Scientist: The target is an OsmC family protein, with this sequence: MPPSVGGTGSSPSPGWLFRAALASCDATLIAMRAAVQGIQLSRLEVAVDSESDDRGILGLDDGVPAGPLRIRVRVRLASSDATESELRKIVDWGDRHCPVSDAARRSIETTVDVETGSG

The starting minibinder is: VPIIRRDQVLVRLLNPDEVDEDDEDVIARLAMEQDGDDLYVLILRRTGDPNTIEMEIRNADDPDEVWRDLIEFN

Folding the sequences together gives this model.
């Protein structure tokens, strides 16, 4: 939600929820994979950055998408129990098995069914 | 003229000394942050079933708002 519509400061906006779903899904799958392999993580951070052009959502240019132009996922992690190579494999596995990351990368057939009423 | 906007969400693992409760079944506690403030904490726990994990989501500002679900993976 735009800041002027009660979405400022204290509650998440839809864009935040989308980024949070992606970040938390990746973090969850990475943490679960490390645990399965007996590797204890001392640090895990997953940051999801998005870049968008507000002309899209504002309807100022029909050639501009309403959603993000790009998304970047950045992962930082550490463990005294694992090599860099093992940690990279854990991240790769987690990202590949995250349903949200998978959905964000594929063009998924989506339909909108509308039911209206007069009141 | 483009109106570029950049936004971020950060999810981070909580350190053991950031929590008061010691639960041996917990795999990870993850904070979901906006503007430096934690909004939600996700807690991943082992169950008695090696193919499932319990996910608990708590509102960081209201400890009575708690949701739980089981995640199966094969």

All structures and binding effects discussed here come from prediction, not measurement.

The first step changes binder Leu10, which rests on target Ala47, to Val. Does that improve binding, or is it a liability?

Colleague: Neither; it's predicted to be neutral, so Leu stays. Val touches target Glu45 and Ala47, while binder Gln8 loses Ala47, apparently an even trade.

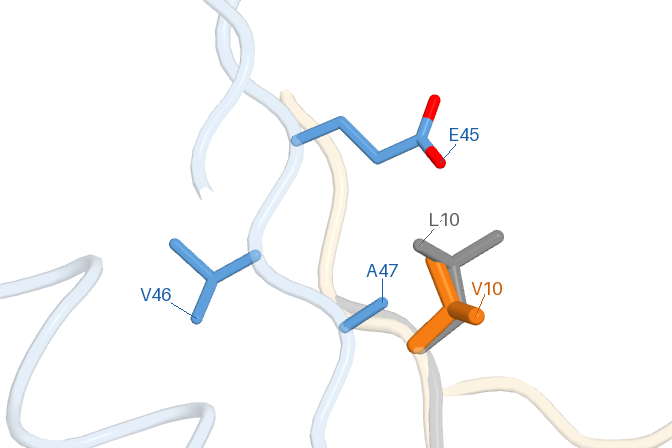
Leu10 to Val, with the old side chain gray, the new one orange, and target Glu45, Val46 and Ala47 blue. Only one of the repeated predictions is pictured each time, with dashes for its possible hydrogen bonds; the discussion ignores those that don't recur across predictions.

Scientist: Binder Asp38, in the third strand, has no lasting target contact. Could Asp38 to Ala cost the binder some grip?

Colleague: No, the predicted grip tightens, making this the best design so far. Ala makes no lasting contact either, so the contacts don't explain the gain.

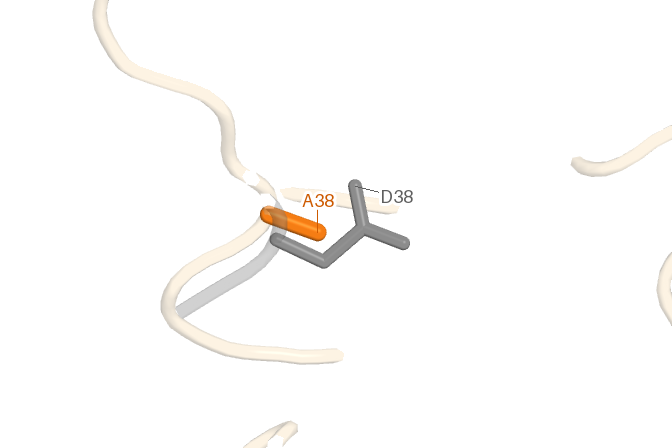
Asp38 to Ala, with no target residue near enough to draw.

Scientist: Binder Val1 only grazes target Arg55. What would you expect from Val1 to Asp?

Colleague: Expect much weaker binding, so Val stays. Asp gains a backbone hydrogen bond with Arg55, but among other shifts, binder Val11 and Leu13 lose target Ala27 and Leu41. Perhaps negative charge is unwelcome near the target's Asp53 and Asp54.

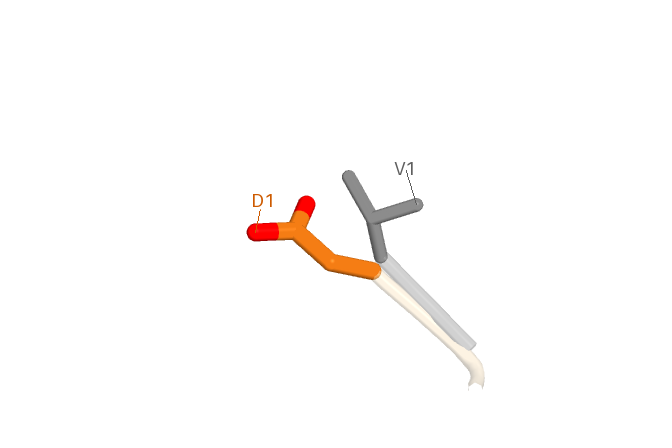
Val1 to Asp, with no target residue in drawing range.

Scientist: Binder Asp7 lies against target Arg19 and pairs backbones with Ser50. If we introduce Asp7 to Glu, should the binder improve?

Colleague: No, expect no meaningful change, and Asp stays. The longer Glu forms a salt bridge with Arg19, and binder Arg5 gains one with target Asp54. The cost of taking charges out of water may offset their attraction.

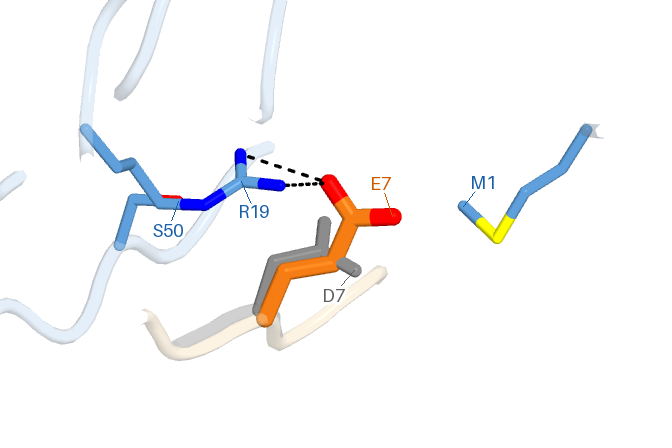
Asp7 to Glu beside target Arg19 and Ser50.

Scientist: Binder Gln8 hydrogen-bonds to target Asp49, Leu10 touches target Glu45 and Ala47, Gln34 meets target Trp16, and Ala38 has no steady partner. Do Gln8 to His, Leu10 to Ile, Gln34 to Asp and Ala38 to Asp improve binding, or are they a liability?

Colleague: They're a predicted liability and are dropped. His still touches Asp49 but without the hydrogen bond, and the other contacts persist. That loss may matter, as may undoing the helpful Ala38, but this step can't separate them.

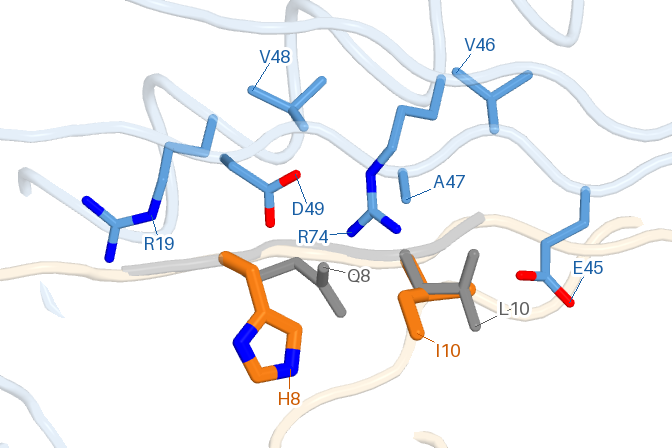
Gln8 to His and Leu10 to Ile near target Glu45, Ala47 and Asp49.

Scientist: Binder Ile3 lies along target Asp53 to Arg55. Binder Arg12 and Leu30 meet target Glu45 and Ala27 respectively, and Ala28 brushes target Ala31. Could Ile3 to Asn, Arg12 to Trp, Ala28 to Gln and Leu30 to Met cost some grip?

Colleague: Yes, the modelled grip loosens sharply, so none is kept. Asn loses the Asp53 hydrogen bond and the packing against Asp54, while the other new residues keep their partners. Contacts also shift elsewhere, with binder Pro2 leaving target Arg55, and no single mutation can be blamed.

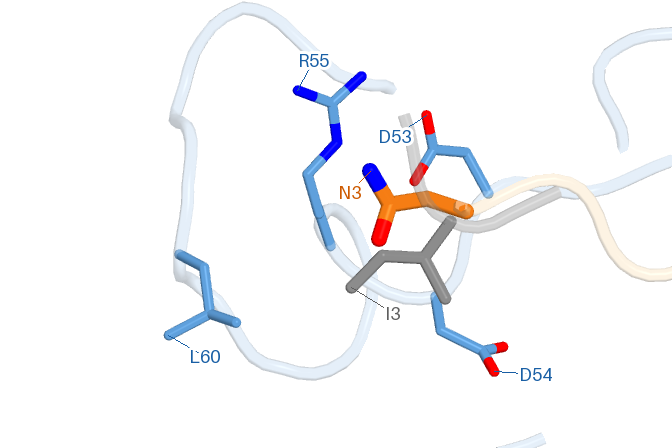
Ile3 to Asn beside target Asp53, Asp54, Arg55 and Leu60.

Scientist: Binder Val9 sits against target Trp16, Arg19 and Ala20, and binder Tyr40 also touches Trp16. Ile3 and Leu10 have the partners already described. What would you expect from Ile3 to Ala, Val9 to Trp, Leu10 to His and Tyr40 to Phe?

Colleague: Expect far weaker binding; the set is discarded. No reliable bound arrangement emerges, so there are no contacts to read. Trp may be too bulky to fit against the target helix, though that is only a guess.

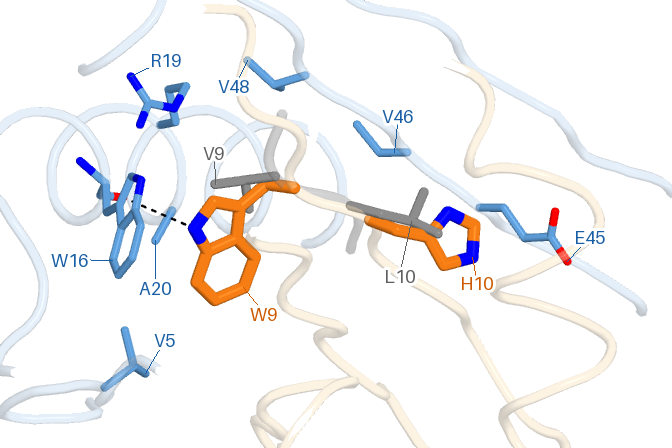
Val9 to Trp and Leu10 to His near target Trp16, Arg19, Ala20 and Glu45.

Scientist: Binder Leu42, in the third strand, lightly touches target Ser24 and Thr28. With Leu42 to Arg, should we expect improvement?

Colleague: No, expect a steep decline, so Leu stays. Arg touches the same residues just as lightly, so contacts alone don't explain it. It may place a charge between sheet and helix with nothing to balance it.

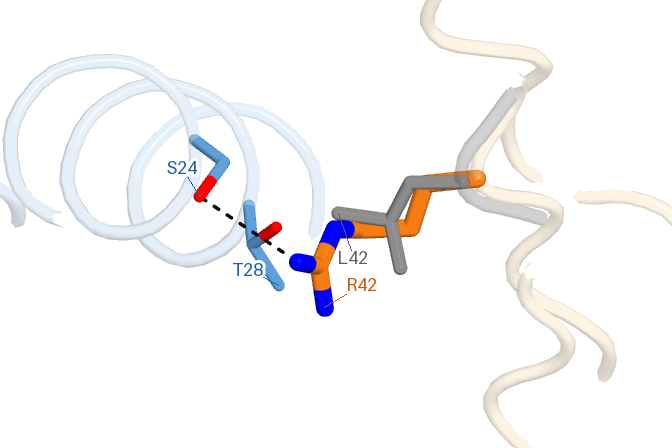
Leu42 to Arg facing target Ser24 and Thr28.

Scientist: Binder Leu30 rests on target Ala27 and Gln34 on target Trp16, while binder Asp37 and Thr52 lack steady partners. Do Leu30 to Phe, Gln34 to Lys, Asp37 to Glu and Thr52 to Ile help binding or hurt it?

Colleague: Neither; they're computed to be neutral and aren't kept. Phe reaches target Leu44 as well as Ala27, Lys stays on Trp16, and binder Glu33's backbone hydrogen-bonds to Trp16. Added contacts evidently needn't bring a gain.

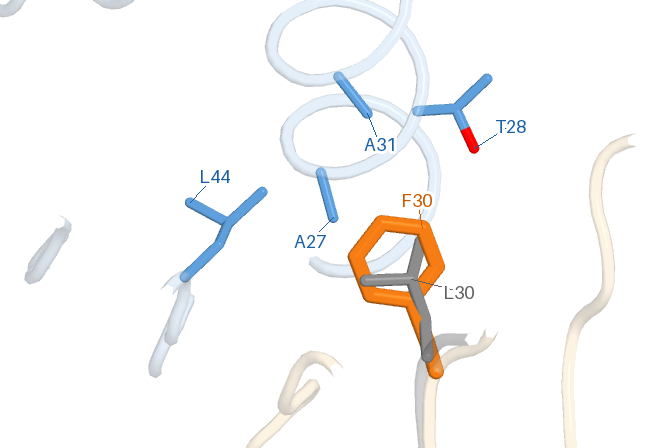
Leu30 to Phe among target Ala27, Thr28, Ala31 and Leu44.

Scientist: Binder Met32 covers target Trp16, Ala20 and Ser24. Binder Val1, Gln8 and Gln34 still face target Arg55, Asp49 and Trp16 respectively. Could Val1 to Gly, Gln8 to Arg, Met32 to Ile and Gln34 to Lys loosen the grip?

Colleague: No, the predicted grip stays as before, and the set isn't adopted. Gly, Ile and Lys keep the old contacts. Arg forms a salt bridge with Asp49 but approaches target Arg74, so attraction and repulsion may cancel.

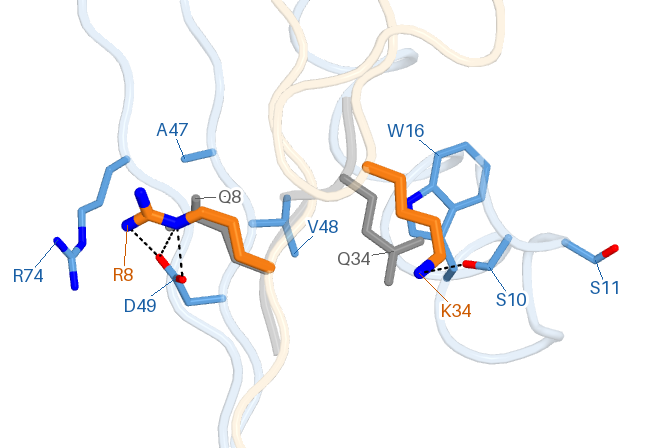
Gln8 to Arg and Gln34 to Lys with target Ser10, Trp16, Asp49 and Arg74.

Scientist: Binder Asp22 sits in a loop without steady target contact. What would you expect from Asp22 to Pro?

Colleague: Expect weaker binding, likely, so Asp stays. Pro has no steady contact either, but binder Val11 and Leu30 lose target Ala27, and Leu13 loses target Leu41. A stiffer loop may shift the binder, costing packing that new salt bridges elsewhere don't replace.

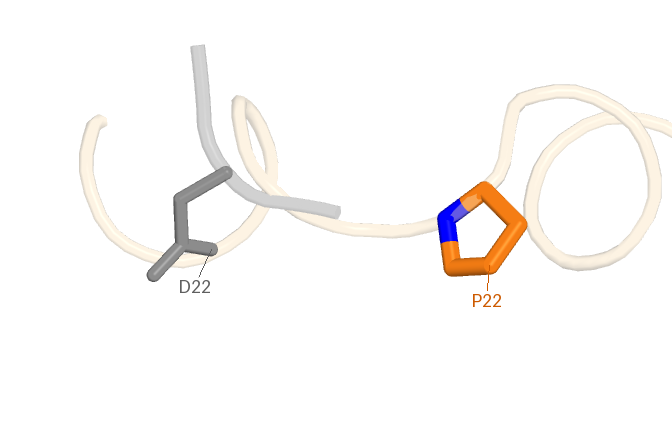
Asp22 to Pro, with the old binder overlaid on the new pose and no target residue close enough to show.

Scientist: Binder Asp7 meets target Arg19, Gln8 meets target Asp49, Val9 faces target Trp16, Arg19 and Ala20, and Gln34 touches Trp16 too. If we introduce Asp7 to Glu, Gln8 to Arg, Val9 to Ala and Gln34 to Lys, should the binder improve?

Colleague: Yes, improvement is expected, and these join Ala38 in the best design so far. Glu and Arg form salt bridges with Arg19 and Asp49, and Ala keeps Val's contacts. Lys now also hydrogen-bonds to the target loop at Ser10 and Ser11. Only Ala9 hasn't appeared in a neutral step, so its smaller size may let the sheet settle closer, but it isn't isolated and the credit goes to the combination.

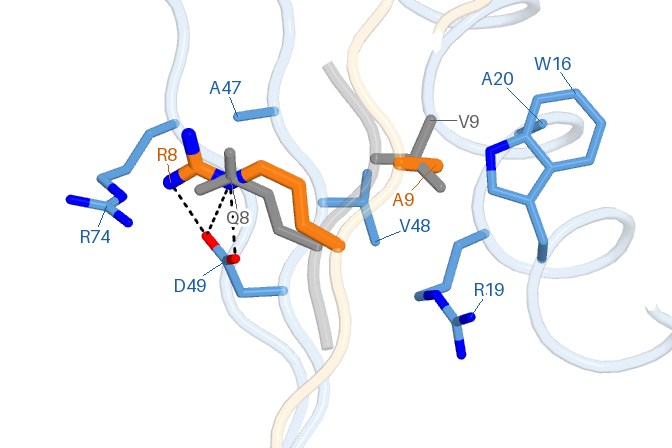
Val9 to Ala and Gln8 to Arg with target Trp16, Arg19, Ala20, Asp49 and Arg74.

Scientist: Binder Ile3 has backbone hydrogen bonds with target Asp53 and Asp54, and leans on Asp54 and Arg55. Does Ile3 to Asn alone improve binding, or is it a liability?

Colleague: Neither; the prediction is neutral, and Ile stays. Asn retains the backbone pairing with Asp54 and contact with Arg55, which may suffice. The earlier sharp loss involving Asn3 probably depends on its companion mutations, although the background differs.

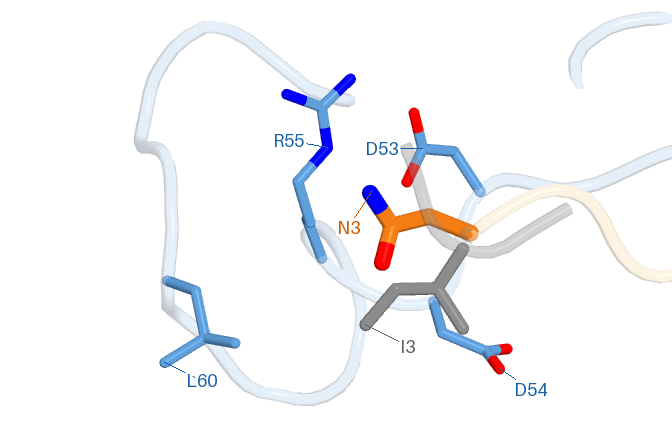
Ile3 to Asn against target Asp53, Asp54, Arg55 and Leu60.

Scientist: Binder Val1 still just brushes target Arg55. Could Val1 to Gly by itself cost some grip?

Colleague: No, the modelled grip is about the same, and Val stays. Gly also skims Arg55. Since the side chain seems dispensable, Asp's penalty here more likely reflects its charge than the loss of Val.

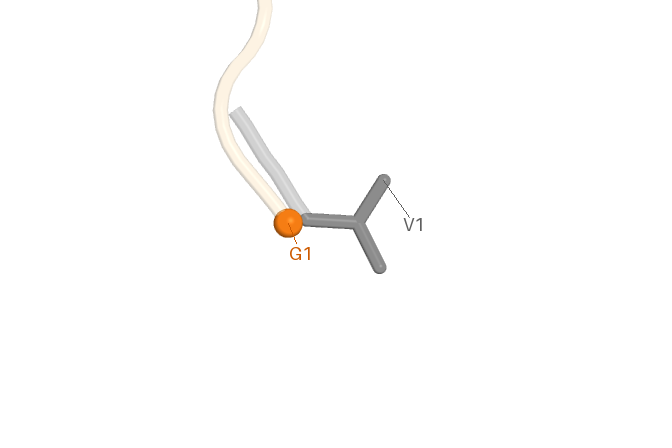
Val1 to Gly, with no target residue near enough to appear.

Scientist: Binder Ile4 touches target Glu51 and Asp53, and Arg8 touches target Ala47 and Asp49. Binder Val11 nestles against target Ala23, Ser24 and Ala27, and Leu39 against target Ser10, Ser11, Pro12 and Trp16. What would you expect from Ile4 to Tyr, Arg8 to Tyr, Val11 to Tyr and Leu39 to Gln?

Colleague: Expect much weaker binding, so all are rejected. The binder can't be placed on the target with confidence. Tyr11 plausibly crowds the helix, but any of these mutations could contribute.

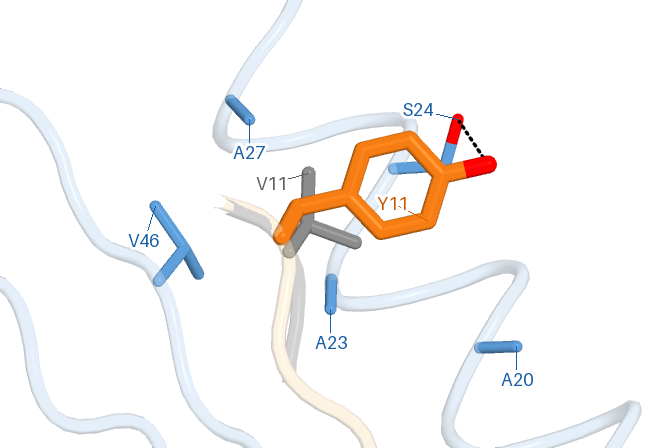
Val11 to Tyr among target Ala20, Ala23, Ser24, Ala27 and Val46.

Scientist: Binder Glu7 has a salt bridge with target Arg19. If we revert Glu7 to Asp, should we expect improvement?

Colleague: No, expect no meaningful change; Glu stays. Asp loses the bridge but still touches Arg19 and pairs with target Ser50. The swap is neutral in both directions, so the bridge probably adds little.

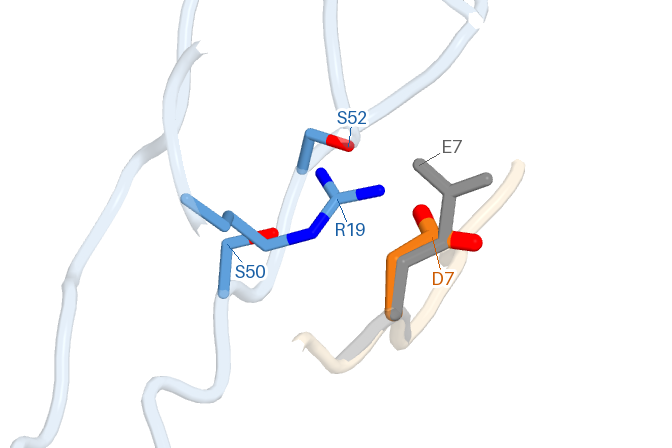
Glu7 to Asp beside target Arg19, Ser50 and Ser52.

Scientist: Binder Phe73, in a loop, rests on the target's Met32. Does Phe73 to Thr improve binding, or is it a liability?

Colleague: Neither; it's predicted to be neutral, and Phe stays. Thr touches the same methionine, suggesting that an aromatic ring isn't needed.

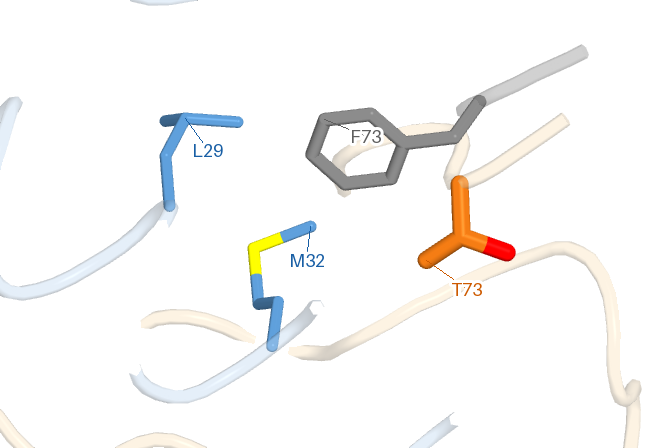
Phe73 to Thr near target Leu29 and Met32.

Scientist: Which design is best overall?

Colleague: The one carrying Asp7 to Glu, Gln8 to Arg, Val9 to Ala, Gln34 to Lys and Asp38 to Ala. It has a confidently modelled interface and is predicted to bind better than the start: VPIIRRERALVRLLNPDEVDEDDEDVIARLAMEKDGDALYVLILRRTGDPNTIEMEIRNADDPDEVWRDLIEFN

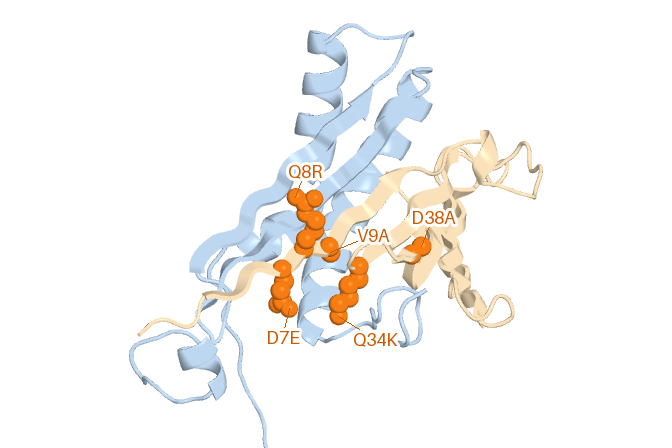
The final complex, with the target pale blue, the binder pale orange, and side chains that differ from the start as orange spheres.

Scientist: So what does this target want from a binder?

Colleague: The predictions favor a strand that extends the target's sheet, with binder residues 5, 7, 9, 11 and 13 pairing backbones with target Ser52, Ser50, Val48, Val46 and Leu44. Facing the target helix, they favor compact nonpolar side chains, as in binder Ala9 and Val11, backed by the hydrophobic Leu13, Leu30, Met32 and Leu42. Binder Lys34, Leu39 and Tyr40 gather around target Trp16, with Lys34 and Leu39 reaching the nearby loop. Arginines at binder positions 5, 6 and 8 complement the target's acidic edge, though Arg8, Ala9 and Lys34 show a benefit only in combination. Ala is favored over Asp at 38, while positions 3, 7 and 73 tolerate the single swaps tried.

The predictions argue against Asp at binder position 1, Arg at 42 and Pro at 22. Large aromatics at 9 and 11 also look best avoided, though each appears only alongside other mutations.